The target is the ribonuclease P protein component from Bacillota.

Target sequence: MFELPRRRMLKRRNDFQRVYRKGRSLANRYFVLYVFESEELAGRVGFAAGKKLGCAVKRNRVKRLLRESYRLHQQELRPGVALLLVGRQAMLDVKCPVVEKAFISLGRKAGIFKKD

Starting nanobody sequence: EVQLLESGGGEVQPGGSLRLSCAASGFTFEDYAMSWYRQAPGKQREWVSIIELEDFTFYAESVKGRFTISRDNAKNTLYLQMSSLRAEDTAVYYCARRAVGRGGWSSGAMDYWGQGTLVTVKP

Folding the sequences together gives this model.
């Protein structure tokens, strides 16, 4: 039910760039959310952490926190979007519940969830 | 009173280098994606480069490998380091801020523009 298989990931550099180039973005203190309306990439998700966040261990932790927040709520997402979540420095000092709450809040503002 | 003020333009020989600056004020600089555009005489304004939040950078193919975008959030300043300049790089260069909630690299996503700085690469 909450599986996030590898086939659902944005893997190719070109697909990441398309989301950046054509998607819209919103941010909070913890991360940036890019939303790209695309049937081709619908249901795909990517996670990124820039080099300014520090070493690979720190960057991988940031990506893991974002992935977990997405994984737990992926069934609530509306169809037809590809997402990219980009971690910010404030994520280095927080745990999964904080990131999850921030994901729900920003996702509502961005209109990525199914309507009631 | 958002303001963007470009500087650093001038005349250079082919193969030369210039560094453009864009001083920003009136907003929380680090919370915005920032971009460079240029307009050559008689042509439409074209996108050159963008620095996305968290400093991911992207370039037009015509400048990739020759131009480097960067920012200094402590100084509220956006930069464009240009090297290996060519005659086709002659243009007025503009700094632009992307509007909140907008996306992409099109000029329509930008809500504020500087007045521009002229770069001339001699033939």
């Amino acid at each position: 039910m909450f599986e996030l298989p590898r086939r659902r990931m944005l893997k190719r550099r070109n697909d990441f760039q398309r989301v950046y180039r054509k998607g819209r973005s919103l941010a909070n203190r913890y991360f940036v959310l890019y939303v790209f309306e695309s049937e081709e990439l619908a249901g795909r998700v990517g996670f990124a952490a820039g080099k300014k966040l520090g070493c690979a261990v720190k960057r991988n932790r940031v990506k893991r926190l974002l992935r977990e927040s997405y994984r737990l709520h992926q069934q609530e997402l509306r169809p037809g979007v590809a997402l990219l979540l980009v971690g910010r420095q404030a994520m280095l000092d927080v745990k999964c519940p904080v990131v999850e709450k921030a994901f729900i809040s920003l996702g509502r503002k961005a209109g990525i969830f199914k309507k009631d | 009173e958002v303001q963007l003020l470009e500087s650093g333009g001038g005349e250079v020989q082919p193969g030369g280098s210039l560094r453009l600056s864009c001083a920003a004020s009136g907003f929380t600089f680090e919370d915005y994606a920032m971009s460079w555009y240029r307009q050559a005489p008689g042509k439409q304004r074209e996108w050159v480069s963008i620095i996305e939040l968290e400093d991911f950078t992207f370039y037009a193919e015509s400048v990739k490998g020759r131009f480097t975008i960067s920012r200094d959030n402590a100084k509220n300043t956006l930069y464009l380091q240009m090297s290996s300049l060519r005659a086709e790089d002659t243009a007025v260069y503009y700094c632009a801020r992307r509007a909140v909630g907008r996306g992409g690299w099109s000029s329509g996503a930008m809500d504020y523009w500087g007045q521009g700085t002229l770069v001339t690469v001699k033939p």

All structures and binding outcomes described here are computed, and none has been measured.

The first candidate carries D31Y in the binder's CDR1, and computed binding goes down. Asp31 forms a salt bridge with the target's Arg88, which the neutral tyrosine only grazes. Binder residues Gly101 and Arg102 also lose their backbone hydrogen bonds to target Ser25, so the cost may extend beyond the missing charge. The starting design remains the current lead.

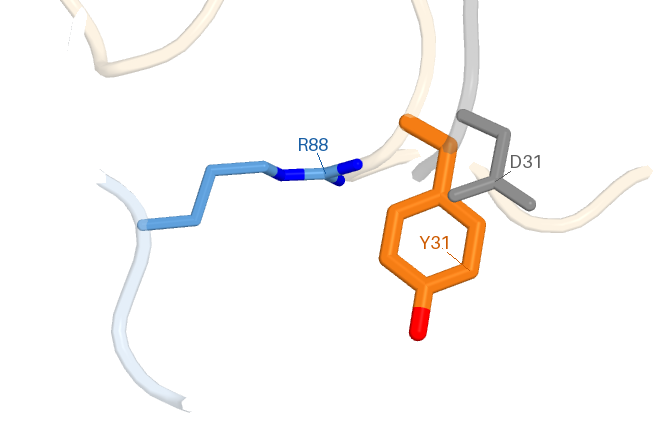
D31Y beside target Arg88, with the old side chain in gray, the new one in orange and target residues in blue. These views use one predicted model apiece and draw its polar contacts as dashes; the text counts only contacts that most of the models share.

With E54L, F58M and W105L together, the modelled interface deteriorates sharply. Leu54 lies against the target's Ala48 and Val86 but cannot replace the glutamate's salt bridge to Arg88. Met58 trades the phenylalanine's contacts with target Gln17 and Tyr20 for Arg21, and Leu105 retains almost none of the tryptophan's packing or hydrogen bonding on that patch. The binder shifts, and no single change can be blamed.

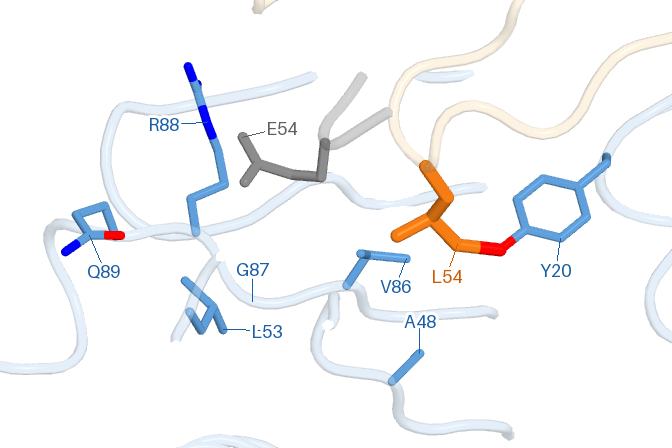
E54L among the target's Tyr20, Ala48, Val86 and Arg88.

E52L alone, in CDR2, makes the nanobody far less likely to bind, by the model. Glu52 rests against the target's Tyr20 and Tyr34 and hydrogen-bonds to the latter. Leucine cannot make that bond, which may matter in this background, but the candidate cannot be placed reliably on the target, so its contacts are unknown.

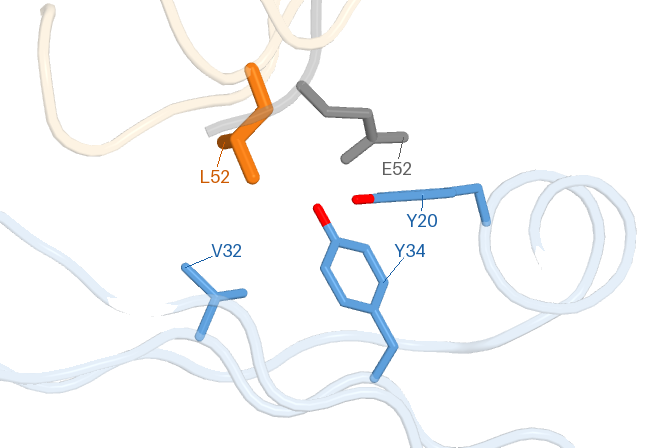
E52L laid onto the earlier design's pose, near target Tyr20, Val32 and Tyr34.

Computed binding falls when CDR3 receives R102K, G103S and G104A. Ser103 gains contact with the target's Arg24, and the backbone hydrogen bond at position 104 moves from target Gly23 to Arg21. Meanwhile, positions 101 and 102 lose their backbone bonds to target Ser25. Glycine allows conformations that other residues resist, so replacing two may hinder the loop's fit.

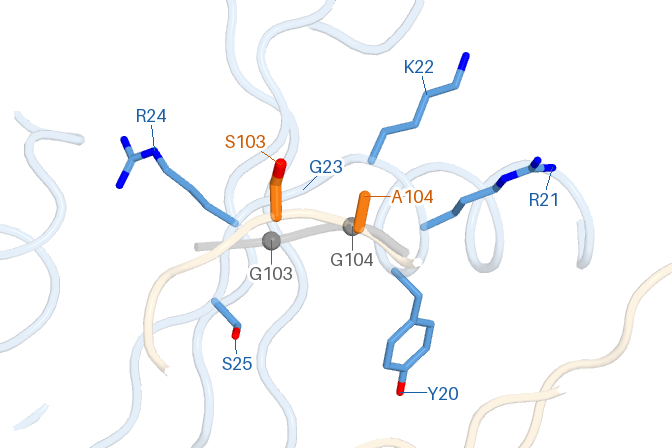
G103S and G104A alongside the target segment from Tyr20 to Ser25.

The next candidate introduces A33H in CDR1, and the modelled interface improves. Ala33 has no consistent contact with the target, whereas histidine reaches its strand residues, hydrogen-bonding to Ser25 and leaning against Tyr34. A ring with polar nitrogens plausibly suits a spot that offers both a hydroxyl and an aromatic surface. This candidate becomes the current lead.

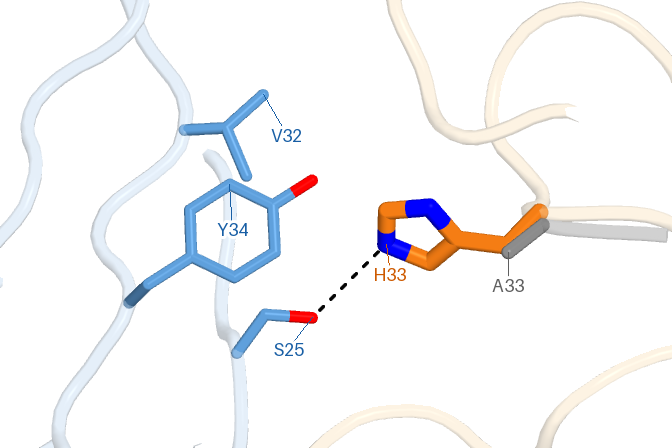
A33H with target Ser25, Val32 and Tyr34.

Adding D31Y, E52L and V100Y raises computed binding again. Tyr31 exchanges the salt bridge to target Arg88 for packing against Ala27 and Asn28, while the backbone of binder Glu30 picks up a hydrogen bond to that arginine. Leu52 gives up the glutamate's hydrogen bond and sits against target Tyr20 and Tyr34. Where Val100 hardly reached the target, Tyr100 contacts its Leu26 and bonds to the backbone of Ala27, although binder positions 102, 104 and 105 lose hydrogen bonds.

All three changes pass into the current lead. Two were unfavorable alone, so His33 or Tyr100 may alter their effect or offset their cost.

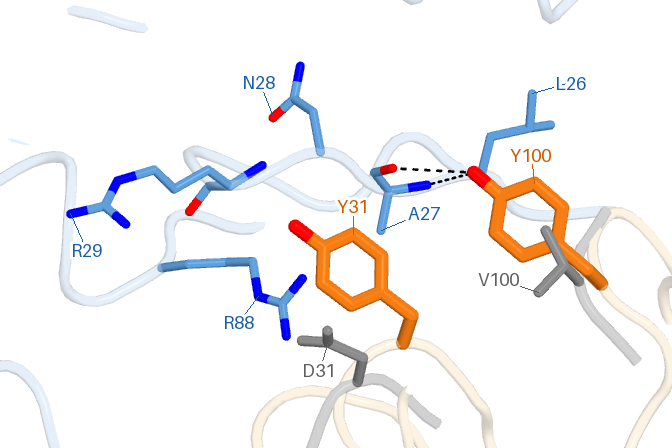
D31Y and V100Y near target Leu26, Ala27, Asn28 and Arg88.

Shortening a CDR2 side chain through E54D sends computed binding steeply down. Glu54 lies against the target's Val86 and Arg88 and forms a salt bridge with the arginine. Aspartate keeps only the Val86 contact, which the binder's Phe56 now loses. Since the charge is unchanged, the likely problem is reach.

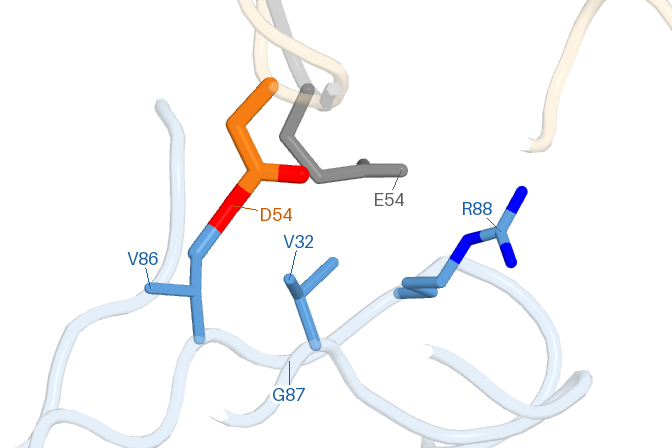
E54D beside target Val32, Val86, Gly87 and Arg88.

The candidate with E30Q and W105F is more likely to bind, by the model, and becomes the current lead. Gln30 preserves the backbone hydrogen bond to target Arg88, and Phe105 meets target Arg21 as tryptophan did. The gains lie elsewhere: binder Phe58 now also touches Arg21, and binder Arg102 recovers its backbone bond to target Ser25. The smaller ring may let its neighbors settle, but neither change is tested alone.

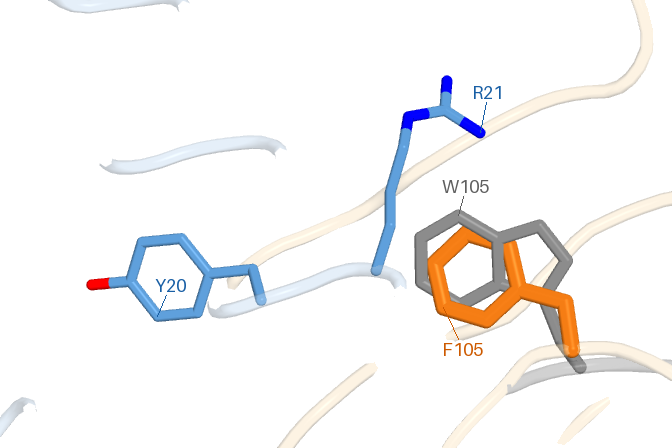
W105F next to target Tyr20 and Arg21.

Pairing L52N with R102M causes the modelled interface to deteriorate. Met102 keeps the backbone bond to target Ser25, but the polar Asn52 largely loses the leucine's packing against target Tyr20 and Tyr34. The binder's His33 and Glu54 both gain contact with Tyr34, while giving up their respective bonds to target Ser25 and Arg88. These losses suggest that position 52 is the more costly change.

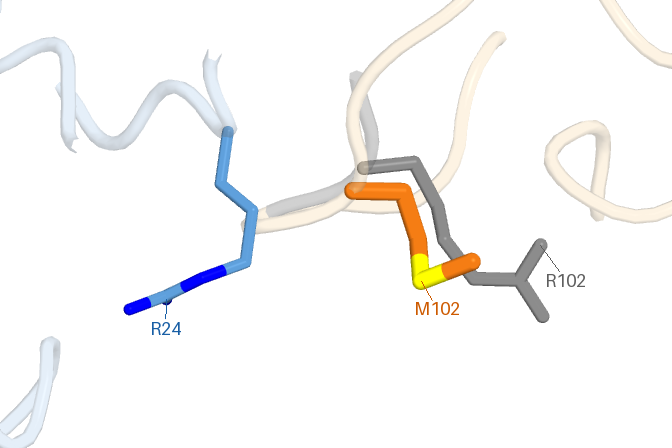
R102M beside target Arg24.

Y31N, L53V and R98K together bring a large drop in computed binding. Asn31 replaces packing against target Asn28 with a hydrogen bond to Arg88, and Val53 touches that arginine while keeping the leucine's contact with target Val32. However, binder Glu54 loses its salt bridge to Arg88. Lys98 lacks the hydrogen bond that Arg98 made to target Ser25, and the backbone bond from binder Arg102 disappears too. The new contacts appear to be poor compensation.

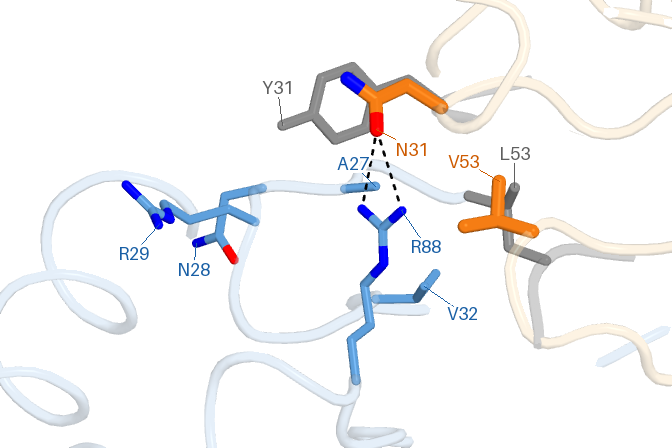
L53V and Y31N with target Ala27, Asn28, Val32 and Arg88.

R102S leaves computed binding essentially unchanged, and the current lead keeps its arginine. Serine makes the same hydrogen bond to the target's Ser25. That bond joins the two backbones, which probably explains why a long, charged side chain can give way to a small, neutral one.

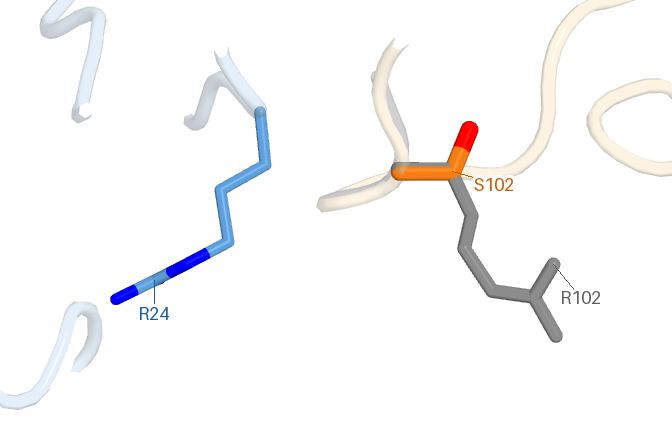
R102S near target Arg24.

A candidate combining Y31N, G101N and R102H is less likely to bind, by the model. Asn31 again leaves target Asn28 for Arg88. Asn101 retains the glycine's backbone bond to target Ser25 and adds a hydrogen bond to Arg24 and contact with Leu26, but His102 loses the backbone bond that Arg102 made. That loss, or the removal of the tyrosine ring, may outweigh the additions.

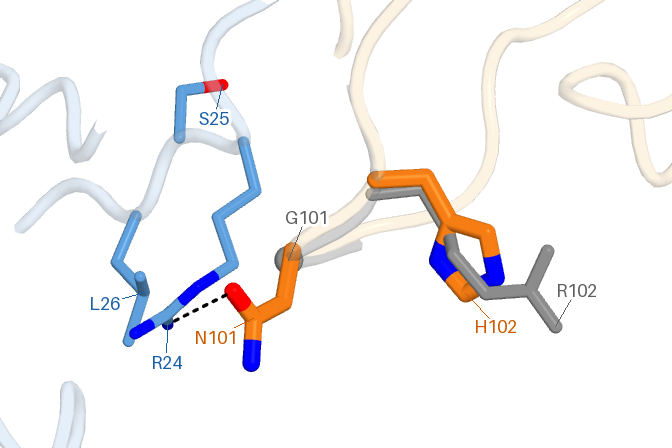
G101N and R102H along target Arg24, Ser25 and Leu26.

Under L52V, G104Y and F105L, the modelled interface deteriorates severely. The shorter Val52 touches target Tyr20 but no longer Tyr34. Tyr104 loses the glycine's backbone bond to target Arg21, and Leu105 moves from that arginine to the target's Arg24, Ser25, Leu26 and Ala110. The nanobody docks differently, perhaps because the original arrangement cannot accommodate a bulky residue at 104 or needs a ring at 105.

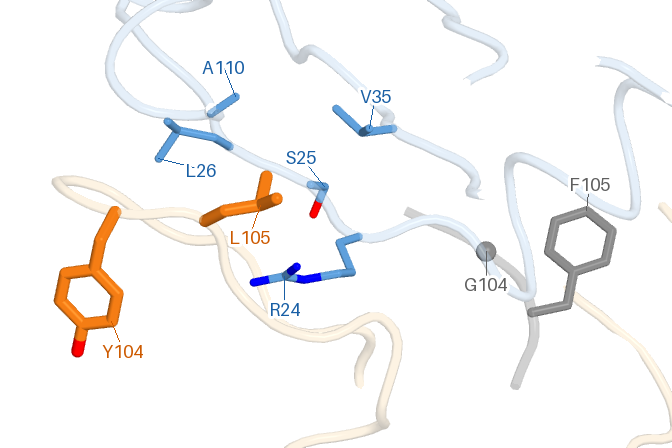
F105L and G104Y near target Arg24, Ser25, Leu26 and Ala110, with the old binder laid onto the new pose.

The single CDR1 change F29V lowers computed binding greatly. Neither residue contacts the target consistently, so direct contacts do not explain the result. Elsewhere, binder Glu54 turns from target Arg88 to Tyr34, and binder Arg102 loses its backbone bond to target Ser25. Phe29 may support the binding loops from within the nanobody.

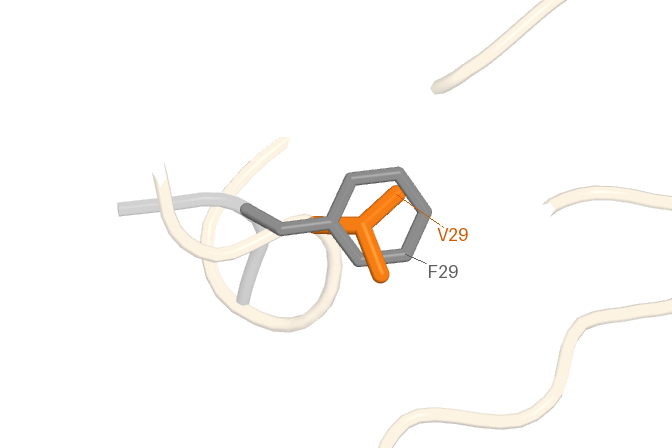
F29V, with no target residue close enough to be drawn.

Restoring two starting residues with H33A and Y100V makes binding less likely, by the model. Ala33 cannot supply the histidine's hydrogen bond to target Ser25, and Val100 loses the tyrosine's bond to target Ala27 and most of its contact with Leu26. Binder Phe56 also parts from target Val86. The result supports His33 and Tyr100 as a pair without separating their contributions.

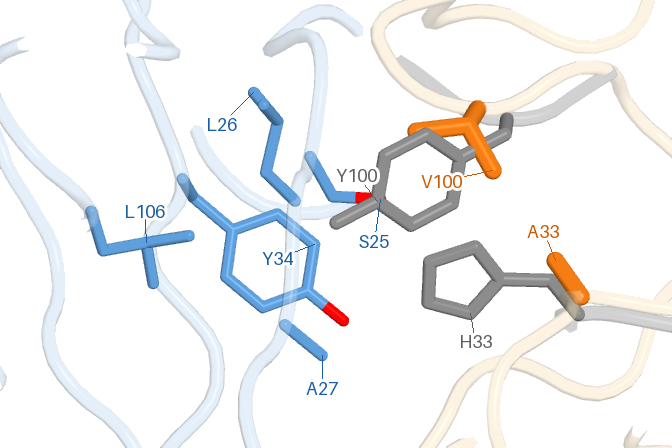
Y100V and H33A among target Ser25, Leu26, Ala27 and Tyr34.

When R98T, Y100W and F105Y are combined, computed binding goes down sharply. Thr98 loses the arginine's hydrogen bond to target Ser25, and Trp100 still covers target Leu26 but lacks the tyrosine's bond to Ala27. Tyr105 stays against target Arg21, although binder Phe58 leaves it. The missing hydrogen bonds are a plausible cause, despite added contact between binder His33 and target Tyr34.

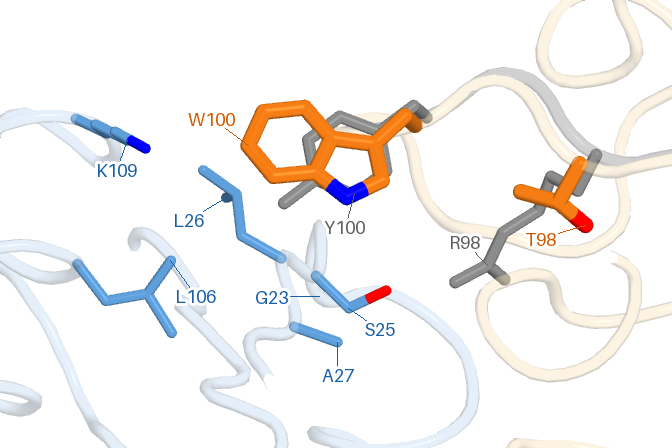
Y100W and R98T with target Gly23, Ser25, Leu26 and Ala27.

The best design overall is therefore the current lead, which carries E30Q, D31Y, A33H, E52L, V100Y and W105F. By the model, it is far more likely to bind than the starting nanobody, and its interface is predicted with confidence.

Final nanobody sequence: EVQLLESGGGEVQPGGSLRLSCAASGFTFQYYHMSWYRQAPGKQREWVSIILLEDFTFYAESVKGRFTISRDNAKNTLYLQMSSLRAEDTAVYYCARRAYGRGGFSSGAMDYWGQGTLVTVKP

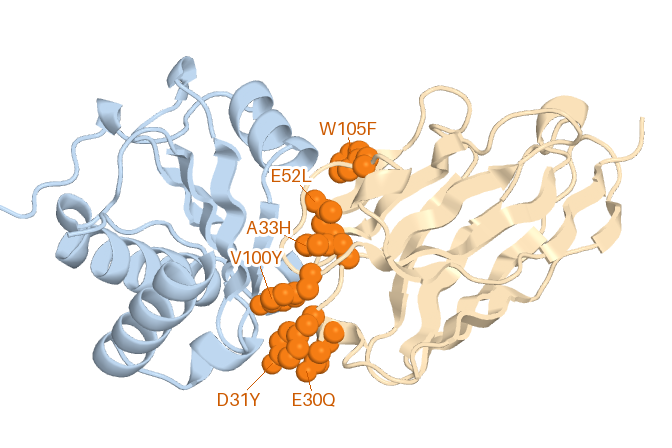
The whole final complex, with the target in pale blue, the binder in pale orange and the side chains that differ from the start as orange spheres.

The predictions favor a binder that meets this target's basic residues with acids and its exposed strands with hydrophobic side chains. In CDR2, that means a glutamate at 54, long enough to reach target Arg88, alongside Asp55, which pairs with target Lys52 but is never varied. Binder Leu52, Leu53, Phe56 and Phe58 cover the surface around the target's Tyr20, Val32, Tyr34 and Val86. Leu52 and Tyr31 appear to depend on context, since each is unfavorable when added alone to the starting design.

Along the target's Ser25 to Ala27, the model prefers side chains that reach in and form hydrogen bonds: histidine at 33, arginine at 98 and tyrosine at 100. Binder positions 101 and 102 pair with the target through their backbones, and 102 tolerates serine. The favored design also keeps its CDR3 glycines, a phenylalanine at 105 against target Arg21, and Phe29 despite its lack of steady contact. The predictions argue against shortening Glu54, shrinking Phe29, crowding the glycine-rich loop, or gaining new contacts at the expense of the Arg88 salt bridge from position 54.